Reading a nanobody interface on an FKBP-type isomerase

MTKVNDSTPFPKRGDIAFFDYEVKNMLNKIIYTKDENRPQQYYVDKQEMITGLQDGIKLMKKGETVTFLFPSHMAFGYHGDDKKIGSNQPLIYTVTLNDIKIDSTNTK and DVQLQESGGGLVQAGGSLRLSCAASGSTLSDYIAGWWRQAPGKEREFVARIKNEVLTALADSVKGRFTISIDSAENTLALQMNRLKPEDTAVYYCFAERDRIYWGQGTQVTVSS are given here in one-letter code. The first sequence is the target, an FKBP-type peptidyl-prolyl cis-trans isomerase from Flavobacteriaceae, possibly one domain of it. The second is the starting binder, a nanobody of 114 residues. Residues are numbered sequentially along each chain.

Enzymes of this family speed up the cis-trans flipping of peptide bonds before proline. Everything below, structures and outcomes alike, is computed by a model that scores the interface; nothing here has been measured.

Where does the nanobody sit? The target offers a greasy patch made by F10, L59, V66, F68 and F70, with charged residues around it: D55, K61 and E64. Beside it runs the strand K3 to D6, and T67 lies on another strand. In the starting design, the binder's I33 (CDR1) and R50, L56 and A58 (CDR2) cover the greasy patch. R50 also forms a salt bridge with the target's E64. The binder's L59 pairs backbone to backbone with T67, and its E98 (CDR3) forms a salt bridge with K61. Both chains have a residue L59, so watch which one is meant.

Each round changes the current lead, which at first is the starting design.

1. What happens if I33L in CDR1 is combined with I51E in CDR2? The binder's I33 packs on the target's F10 and L59, while I51 only grazes L59. Prediction: the pair is expected to be a far weaker binder, and the lead stays as it was. The model settles on no trustworthy placement, so there are no new contacts to compare. A charged glutamate beside greasy L59 may contribute, but the two substitutions are not separated.

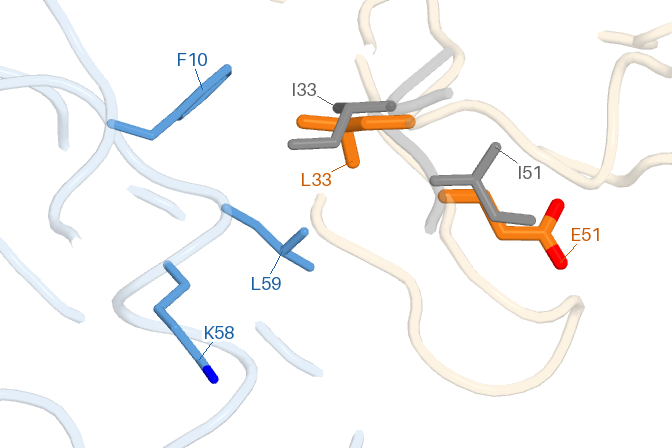
Close-up of I33L and I51E, with old side chains in gray, new ones in orange and the target's F10, K58 and L59 in blue. Throughout, dashed lines are the polar contacts of just the one model drawn; the text goes by what most predictions agree on, which may be fewer bonds.

2. Now keep I33L but pair it with L59T in CDR2. The binder's I33 packs on F10 and L59 of the target; its own L59 holds T67 through the backbone. Can threonine stand in there? Prediction: this combination is predicted to be highly deleterious, and it is not carried forward. Again the modelled pose is too uncertain to read, and nothing shows which substitution does the damage.

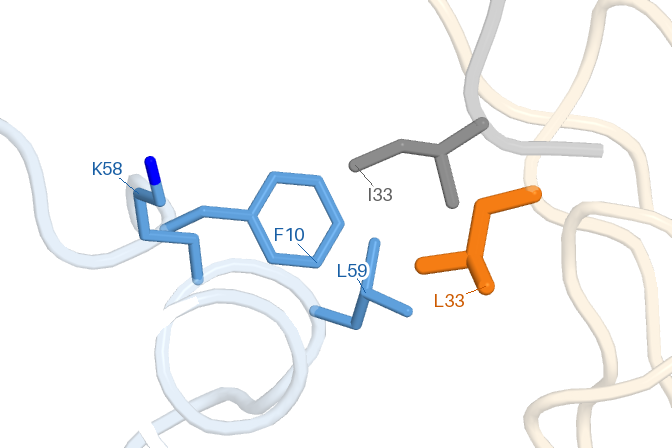
Close-up of I33L beside the target's F10, K58 and L59.

3. How much does the exact shape of a greasy side chain matter? L56I and T57G go in together, both in CDR2. L56 packs on the target's D55, L59, F68 and F70; T57 lightly touches L59, T67, F68 and L69. Prediction: the pair is predicted to be neutral, and the lead is unchanged. I56 now packs on F68, F70 and M74, G57 keeps only slight contact with T67 and F68, and R50 no longer packs on the target's L59. Isoleucine is as greasy as leucine, which probably helps it stay on the patch.

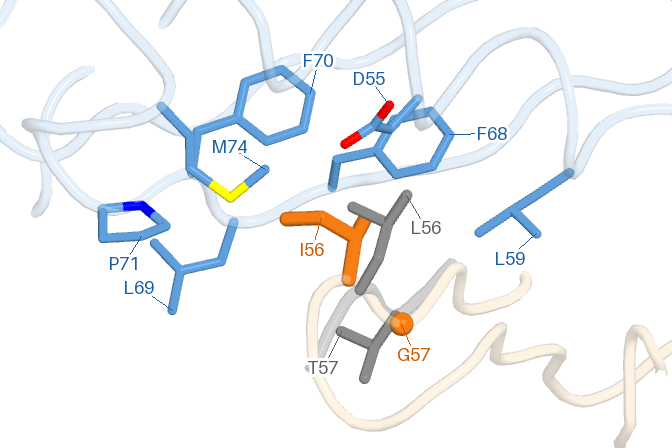
Close-up of L56I and T57G, with the target's D55, L59, F68, L69, F70, P71 and M74.

4. A58S adds a single hydroxyl group in CDR2. A58 packs on the target's L59, V66 and F68. Is so small a substitution noticed? Prediction: it is expected to be a far weaker binder, and A58 stays. No reliable contacts can be listed for S58. The likely reason is polarity: a hydroxyl is poorly matched to three greasy neighbors.

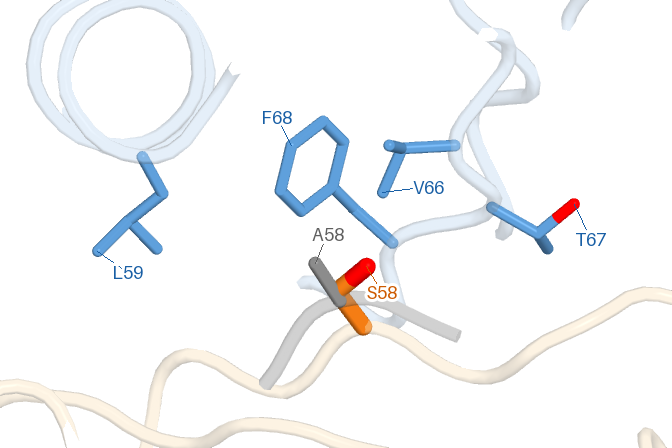
Close-up of A58S near the target's L59, V66, T67 and F68.

5. Could an aromatic ring replace a charge? R50Y tests this in CDR2, where R50 packs on F10 and L59, hydrogen-bonds through its side chain to the backbone of L59, and forms a salt bridge with E64, all on the target. Prediction: the substitution is predicted to be severely harmful, so R50 remains. The model gives Y50 no dependable position. Tyrosine is uncharged at neutral pH, so losing the partner for E64 is a likely cause.

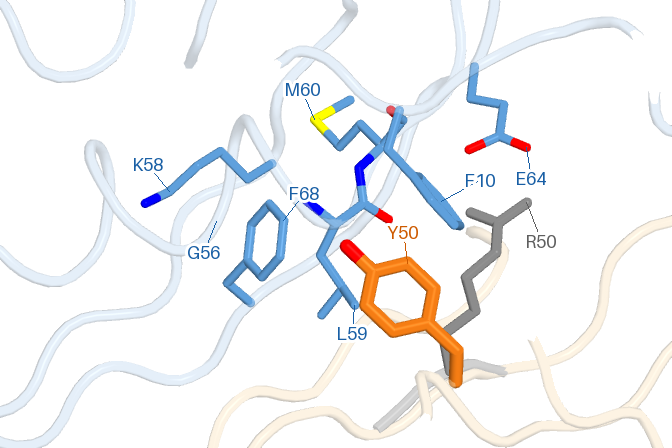
Close-up of R50Y, laid onto the earlier design's pose, with the target's F10, G56, K58, L59, M60, E64 and F68.

6. Does A58S fare differently with company? Here it comes with I102L in CDR3. A58 packs on the target's L59, V66 and F68, and I102 makes only light contact with V4, D6 and K61. Prediction: the pair is expected to be a far weaker binder, and the lead holds. No new contacts can be trusted. A58S alone already had this effect, so its polar group is a likely cause here too; what I102L does by itself remains unknown.

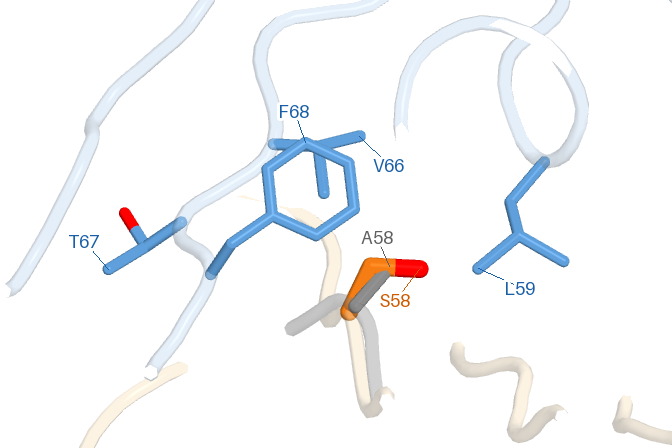
Close-up of A58S with the target's L59, V66, T67 and F68.

7. If a residue holds the target through its backbone, does its side chain matter? L59S asks this in CDR2, where the binder's L59 pairs with the backbone of T67. Prediction: it is predicted to be deleterious, plainly though not drastically, and L59 is kept. S59 still makes the same backbone pairing, so the contacts do not explain the loss.

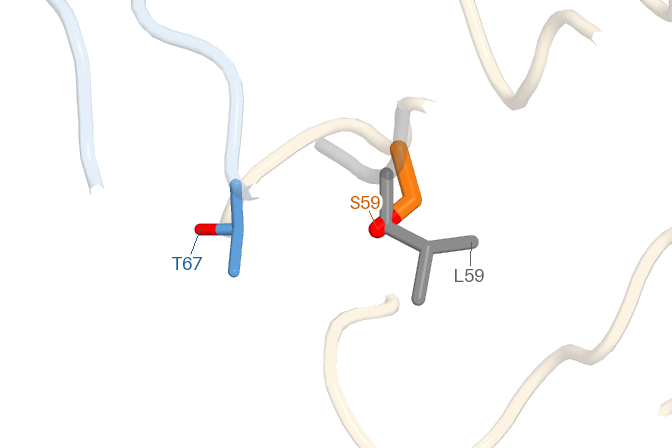
Close-up of L59S beside the target's T67.

8. Is there room for a larger residue in CDR1? I33Y replaces an isoleucine that packs on the target's F10 and L59. Prediction: the substitution is predicted to be harmless, but it brings no clear gain and is not adopted. Y33 still packs on both residues and adds a side-chain hydrogen bond to the backbone of K58. E98 and R99 gain contacts with S7, while R45 loses its packing on V4 and R50 its packing on L59. The gains and losses may roughly cancel.

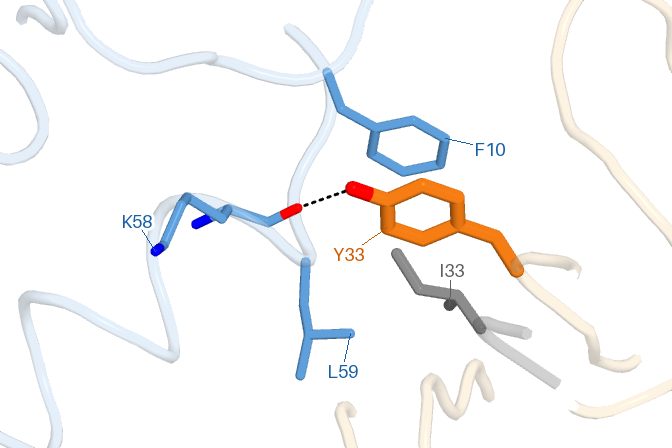
Close-up of I33Y with the target's F10, K58 and L59.

9. What of an aromatic without the hydroxyl? I33F arrives with L56I. I33 packs on the target's F10 and L59; L56 packs on D55, L59, F68 and F70. Prediction: together they are expected to be a far weaker binder, and neither is carried forward. The new pose is too doubtful to interpret. L56I was tolerated alongside T57G, which casts some suspicion on I33F, but no round isolates it.

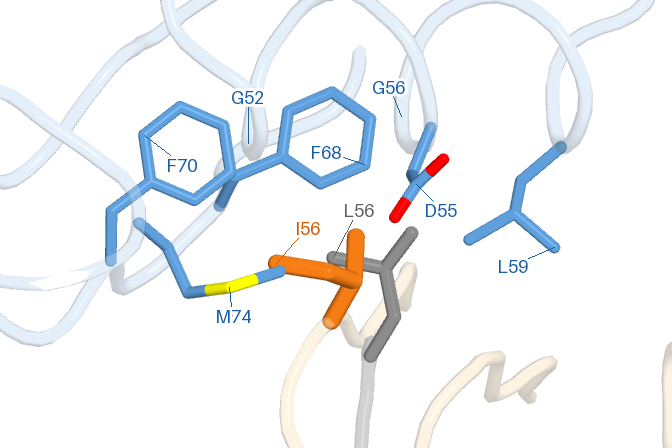
Close-up of L56I with the target's G52, D55, G56, L59, F68, F70 and M74.

10. Suppose R50 loses its side chain altogether. R50G is joined by T57I, both in CDR2. R50 packs on the target's F10 and L59, bonds to the backbone of L59 and pairs with E64; T57 only skims L59, T67, F68 and L69. Prediction: the pair is predicted to be severely deleterious, and the lead stands. No firm contacts emerge. Glycine cannot supply a positive charge for E64, a likely part of the problem, though T57I may share the blame.

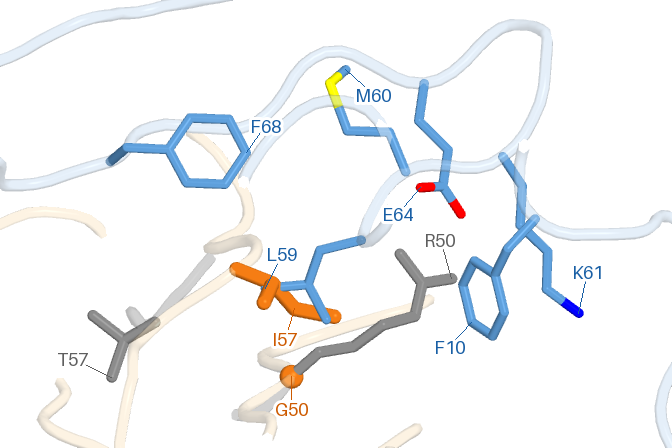
Close-up of R50G and T57I, laid onto the earlier design's pose, with the target's F10, L59, M60, K61, E64 and F68.

11. Can trimming side chains change the outcome? T57A in CDR2 is combined with D100G in CDR3. T57 has slight contact with the target's L59, T67, F68 and L69; D100 has no steady contact. Prediction: the pair is expected to be a stronger binder and becomes the current lead. A57 still touches T67 and F68 lightly, and G100 pairs backbone to backbone with S7. L4 gains a backbone hydrogen bond to T2, E98 bonds to S7 and R101 packs on V4, while R45 gives up its packing there. Removing bulk may let the chains sit closer, but the two effects cannot be told apart.

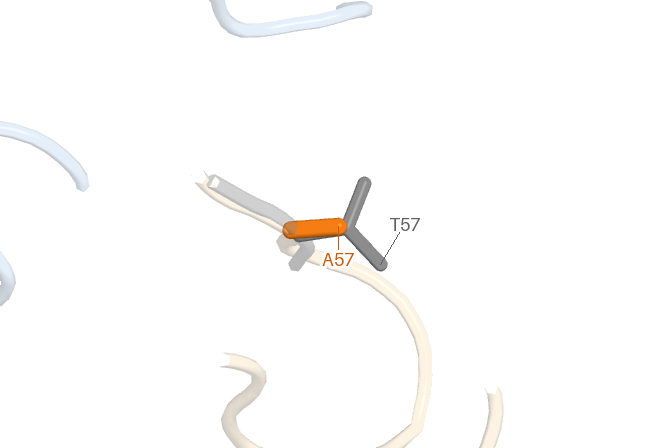
Close-up of T57A, where no target residue is close enough to be drawn.

12. With A57 and G100 in place, how about the largest side chain at position 33? I33W replaces the isoleucine that packs on the target's F10 and L59. Prediction: it is predicted to be very harmful, and I33 stays. W33 has no placement the model trusts. Tryptophan is bulkier than the tolerated tyrosine, so it may simply be too large.

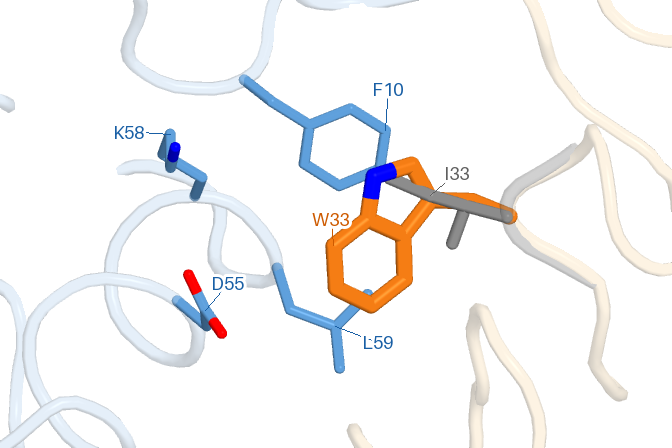
Close-up of I33W, laid onto the earlier design's pose, with the target's F10, D55, K58 and L59.

13. What if charges enter CDR2? L56D and L59R are made together. L56 packs on the target's D55, L59, F68 and F70; the binder's L59 pairs with the backbone of T67. Prediction: the result is expected to be a far weaker binder, and the lead is unchanged. No usable contacts are predicted. An aspartate at 56 would put a negative charge among greasy residues and near D55, also negative, which is a likely contributor; L59R could matter as well.

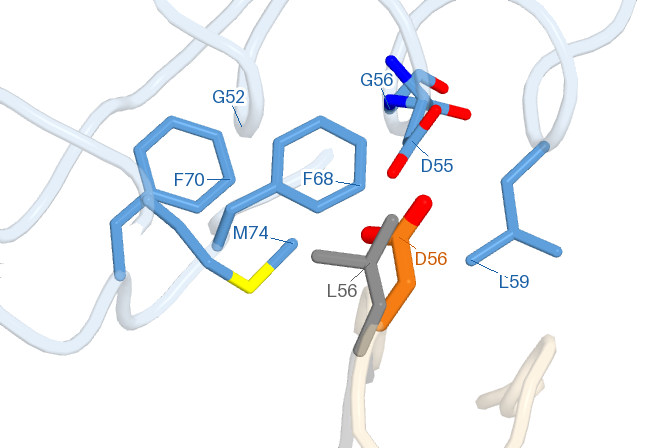
Close-up of L56D, laid onto the earlier design's pose, with the target's G52, D55, G56, L59, F68, F70 and M74.

14. Does one aromatic serve as well as another in CDR3? Y103W replaces a tyrosine that packs on the target's T2 and V4. Prediction: the substitution is predicted to be neutral, so Y103 is retained. W103 packs on the same two residues. Both side chains are broad and aromatic, which probably explains the even result.

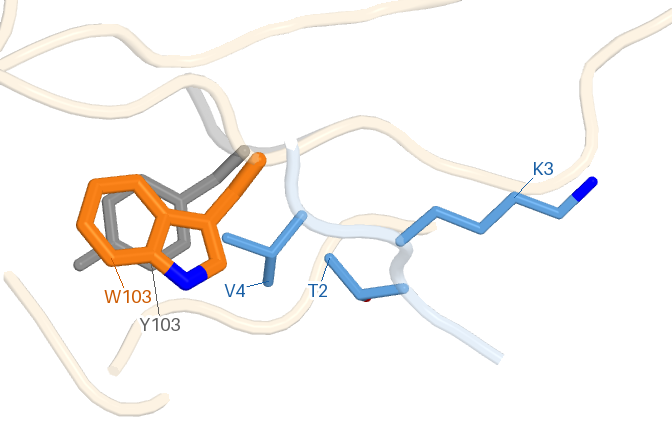
Close-up of Y103W with the target's T2, K3 and V4.

15. I33L returns, this time with L59M. I33 packs on the target's F10 and L59, and the binder's L59 pairs with the backbone of T67. Both replacements are greasy; is that enough? Prediction: the pair is predicted to be severely harmful, and it is dropped. The model offers no confident contacts. I33L has now appeared in three poor combinations but never alone, so it is suspect rather than proven, and the contacts give no reason.

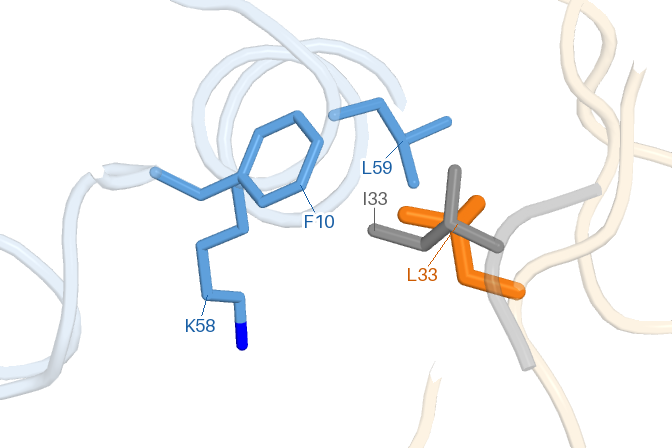
Close-up of I33L with the target's F10, K58 and L59.

16. V55G removes a whole side chain from CDR2. V55 does little more than brush the target's M74. Is anything lost? Prediction: the substitution is expected to be a stronger binder and joins T57A and D100G in the current lead. G55 has no steady contact, and A58 even loses its packing on V66. The contacts therefore do not explain the gain.

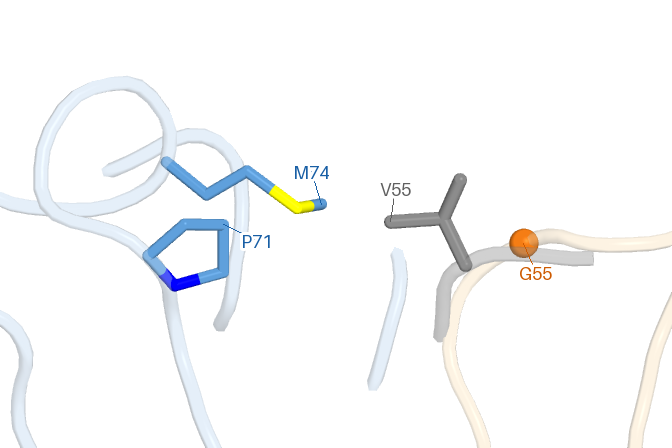
Close-up of V55G near the target's P71 and M74.

17. T28S is a small substitution in CDR1, at a residue with no steady contact with the target. Should it register at all? Prediction: it is predicted to be neutral, and T28 stays. S28 does not reach the target steadily either, and both residues are small and polar, so little change is unsurprising.

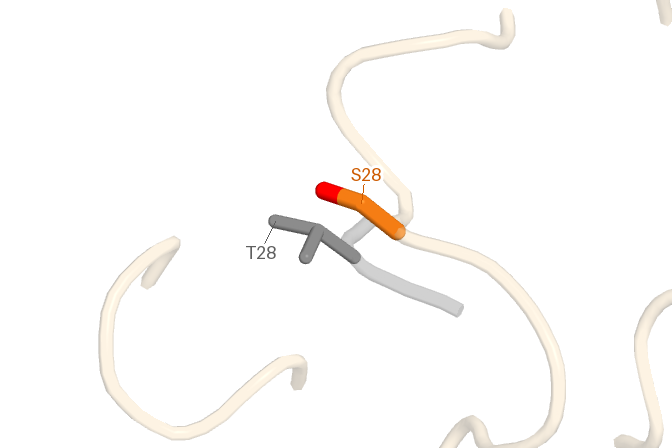
Close-up of T28S, where no target residue is close enough to be drawn.

18. Finally, L59I is paired with G100D, which restores the original aspartate. The binder's L59 and G100 pair through their backbones with the target's T67 and S7 respectively. Prediction: the pair is predicted to be harmless but no improvement, so the lead is kept. I59 preserves the pairing with T67. D100 only grazes S7, and R101 loses its salt bridge with D6. Isoleucine's greasy character may help it replace leucine, but why the lost contacts cost so little is unclear.

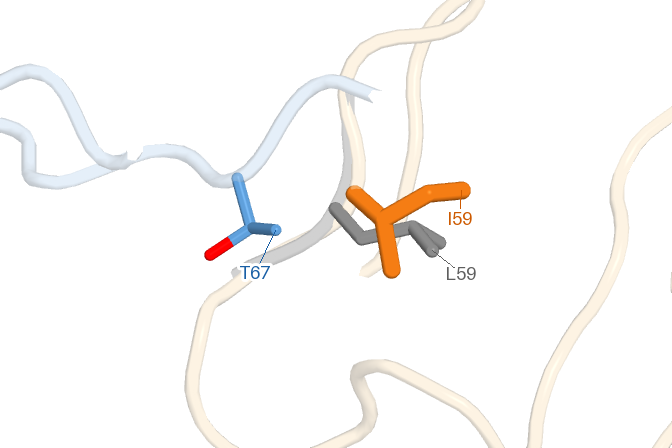
Close-up of L59I beside the target's T67.

The best design carries V55G, T57A and D100G, and is expected to be a far stronger binder than the starting design. Its modelled interface is only moderately certain. Its sequence is: DVQLQESGGGLVQAGGSLRLSCAASGSTLSDYIAGWWRQAPGKEREFVARIKNEGLAALADSVKGRFTISIDSAENTLALQMNRLKPEDTAVYYCFAERGRIYWGQGTQVTVSS

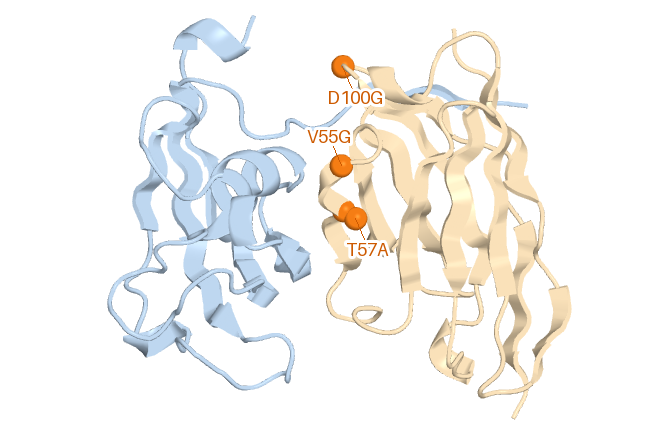
The whole final complex, with the target in pale blue, the binder in pale orange and the side chains that differ from the start as orange spheres.

What does this target want from a binder? The predictions favor a greasy center with well-placed charges around it. At position 33, isoleucine or tyrosine suits F10 and L59, while tryptophan is to be avoided; leucine and phenylalanine did badly only in combinations, so their own effects stay open. At 50, they favor arginine, which can answer E64 and reach the backbone of L59. At 56, a greasy side chain fits F68 and F70: isoleucine was tolerated in one pair but not in another, and aspartate looks risky. At 58, small, nonpolar alanine is favored over serine.

The binder's residue 59 holds T67 through its backbone, yet its side chain still matters: leucine is preferred to serine, and isoleucine was tolerated alongside G100D. At 103, either tyrosine or tryptophan can cover T2 and V4. Glycine at 55 is favored on its own evidence, whereas alanine at 57 and glycine at 100 are supported only as a pair. The final model also has E98 facing K61 and R101 facing D6, sensible opposite-charge pairings that no round tested directly. Above all, the predictions warn against placing polar or charged groups on the greasy patch, and against assuming that a residue with few contacts has no effect.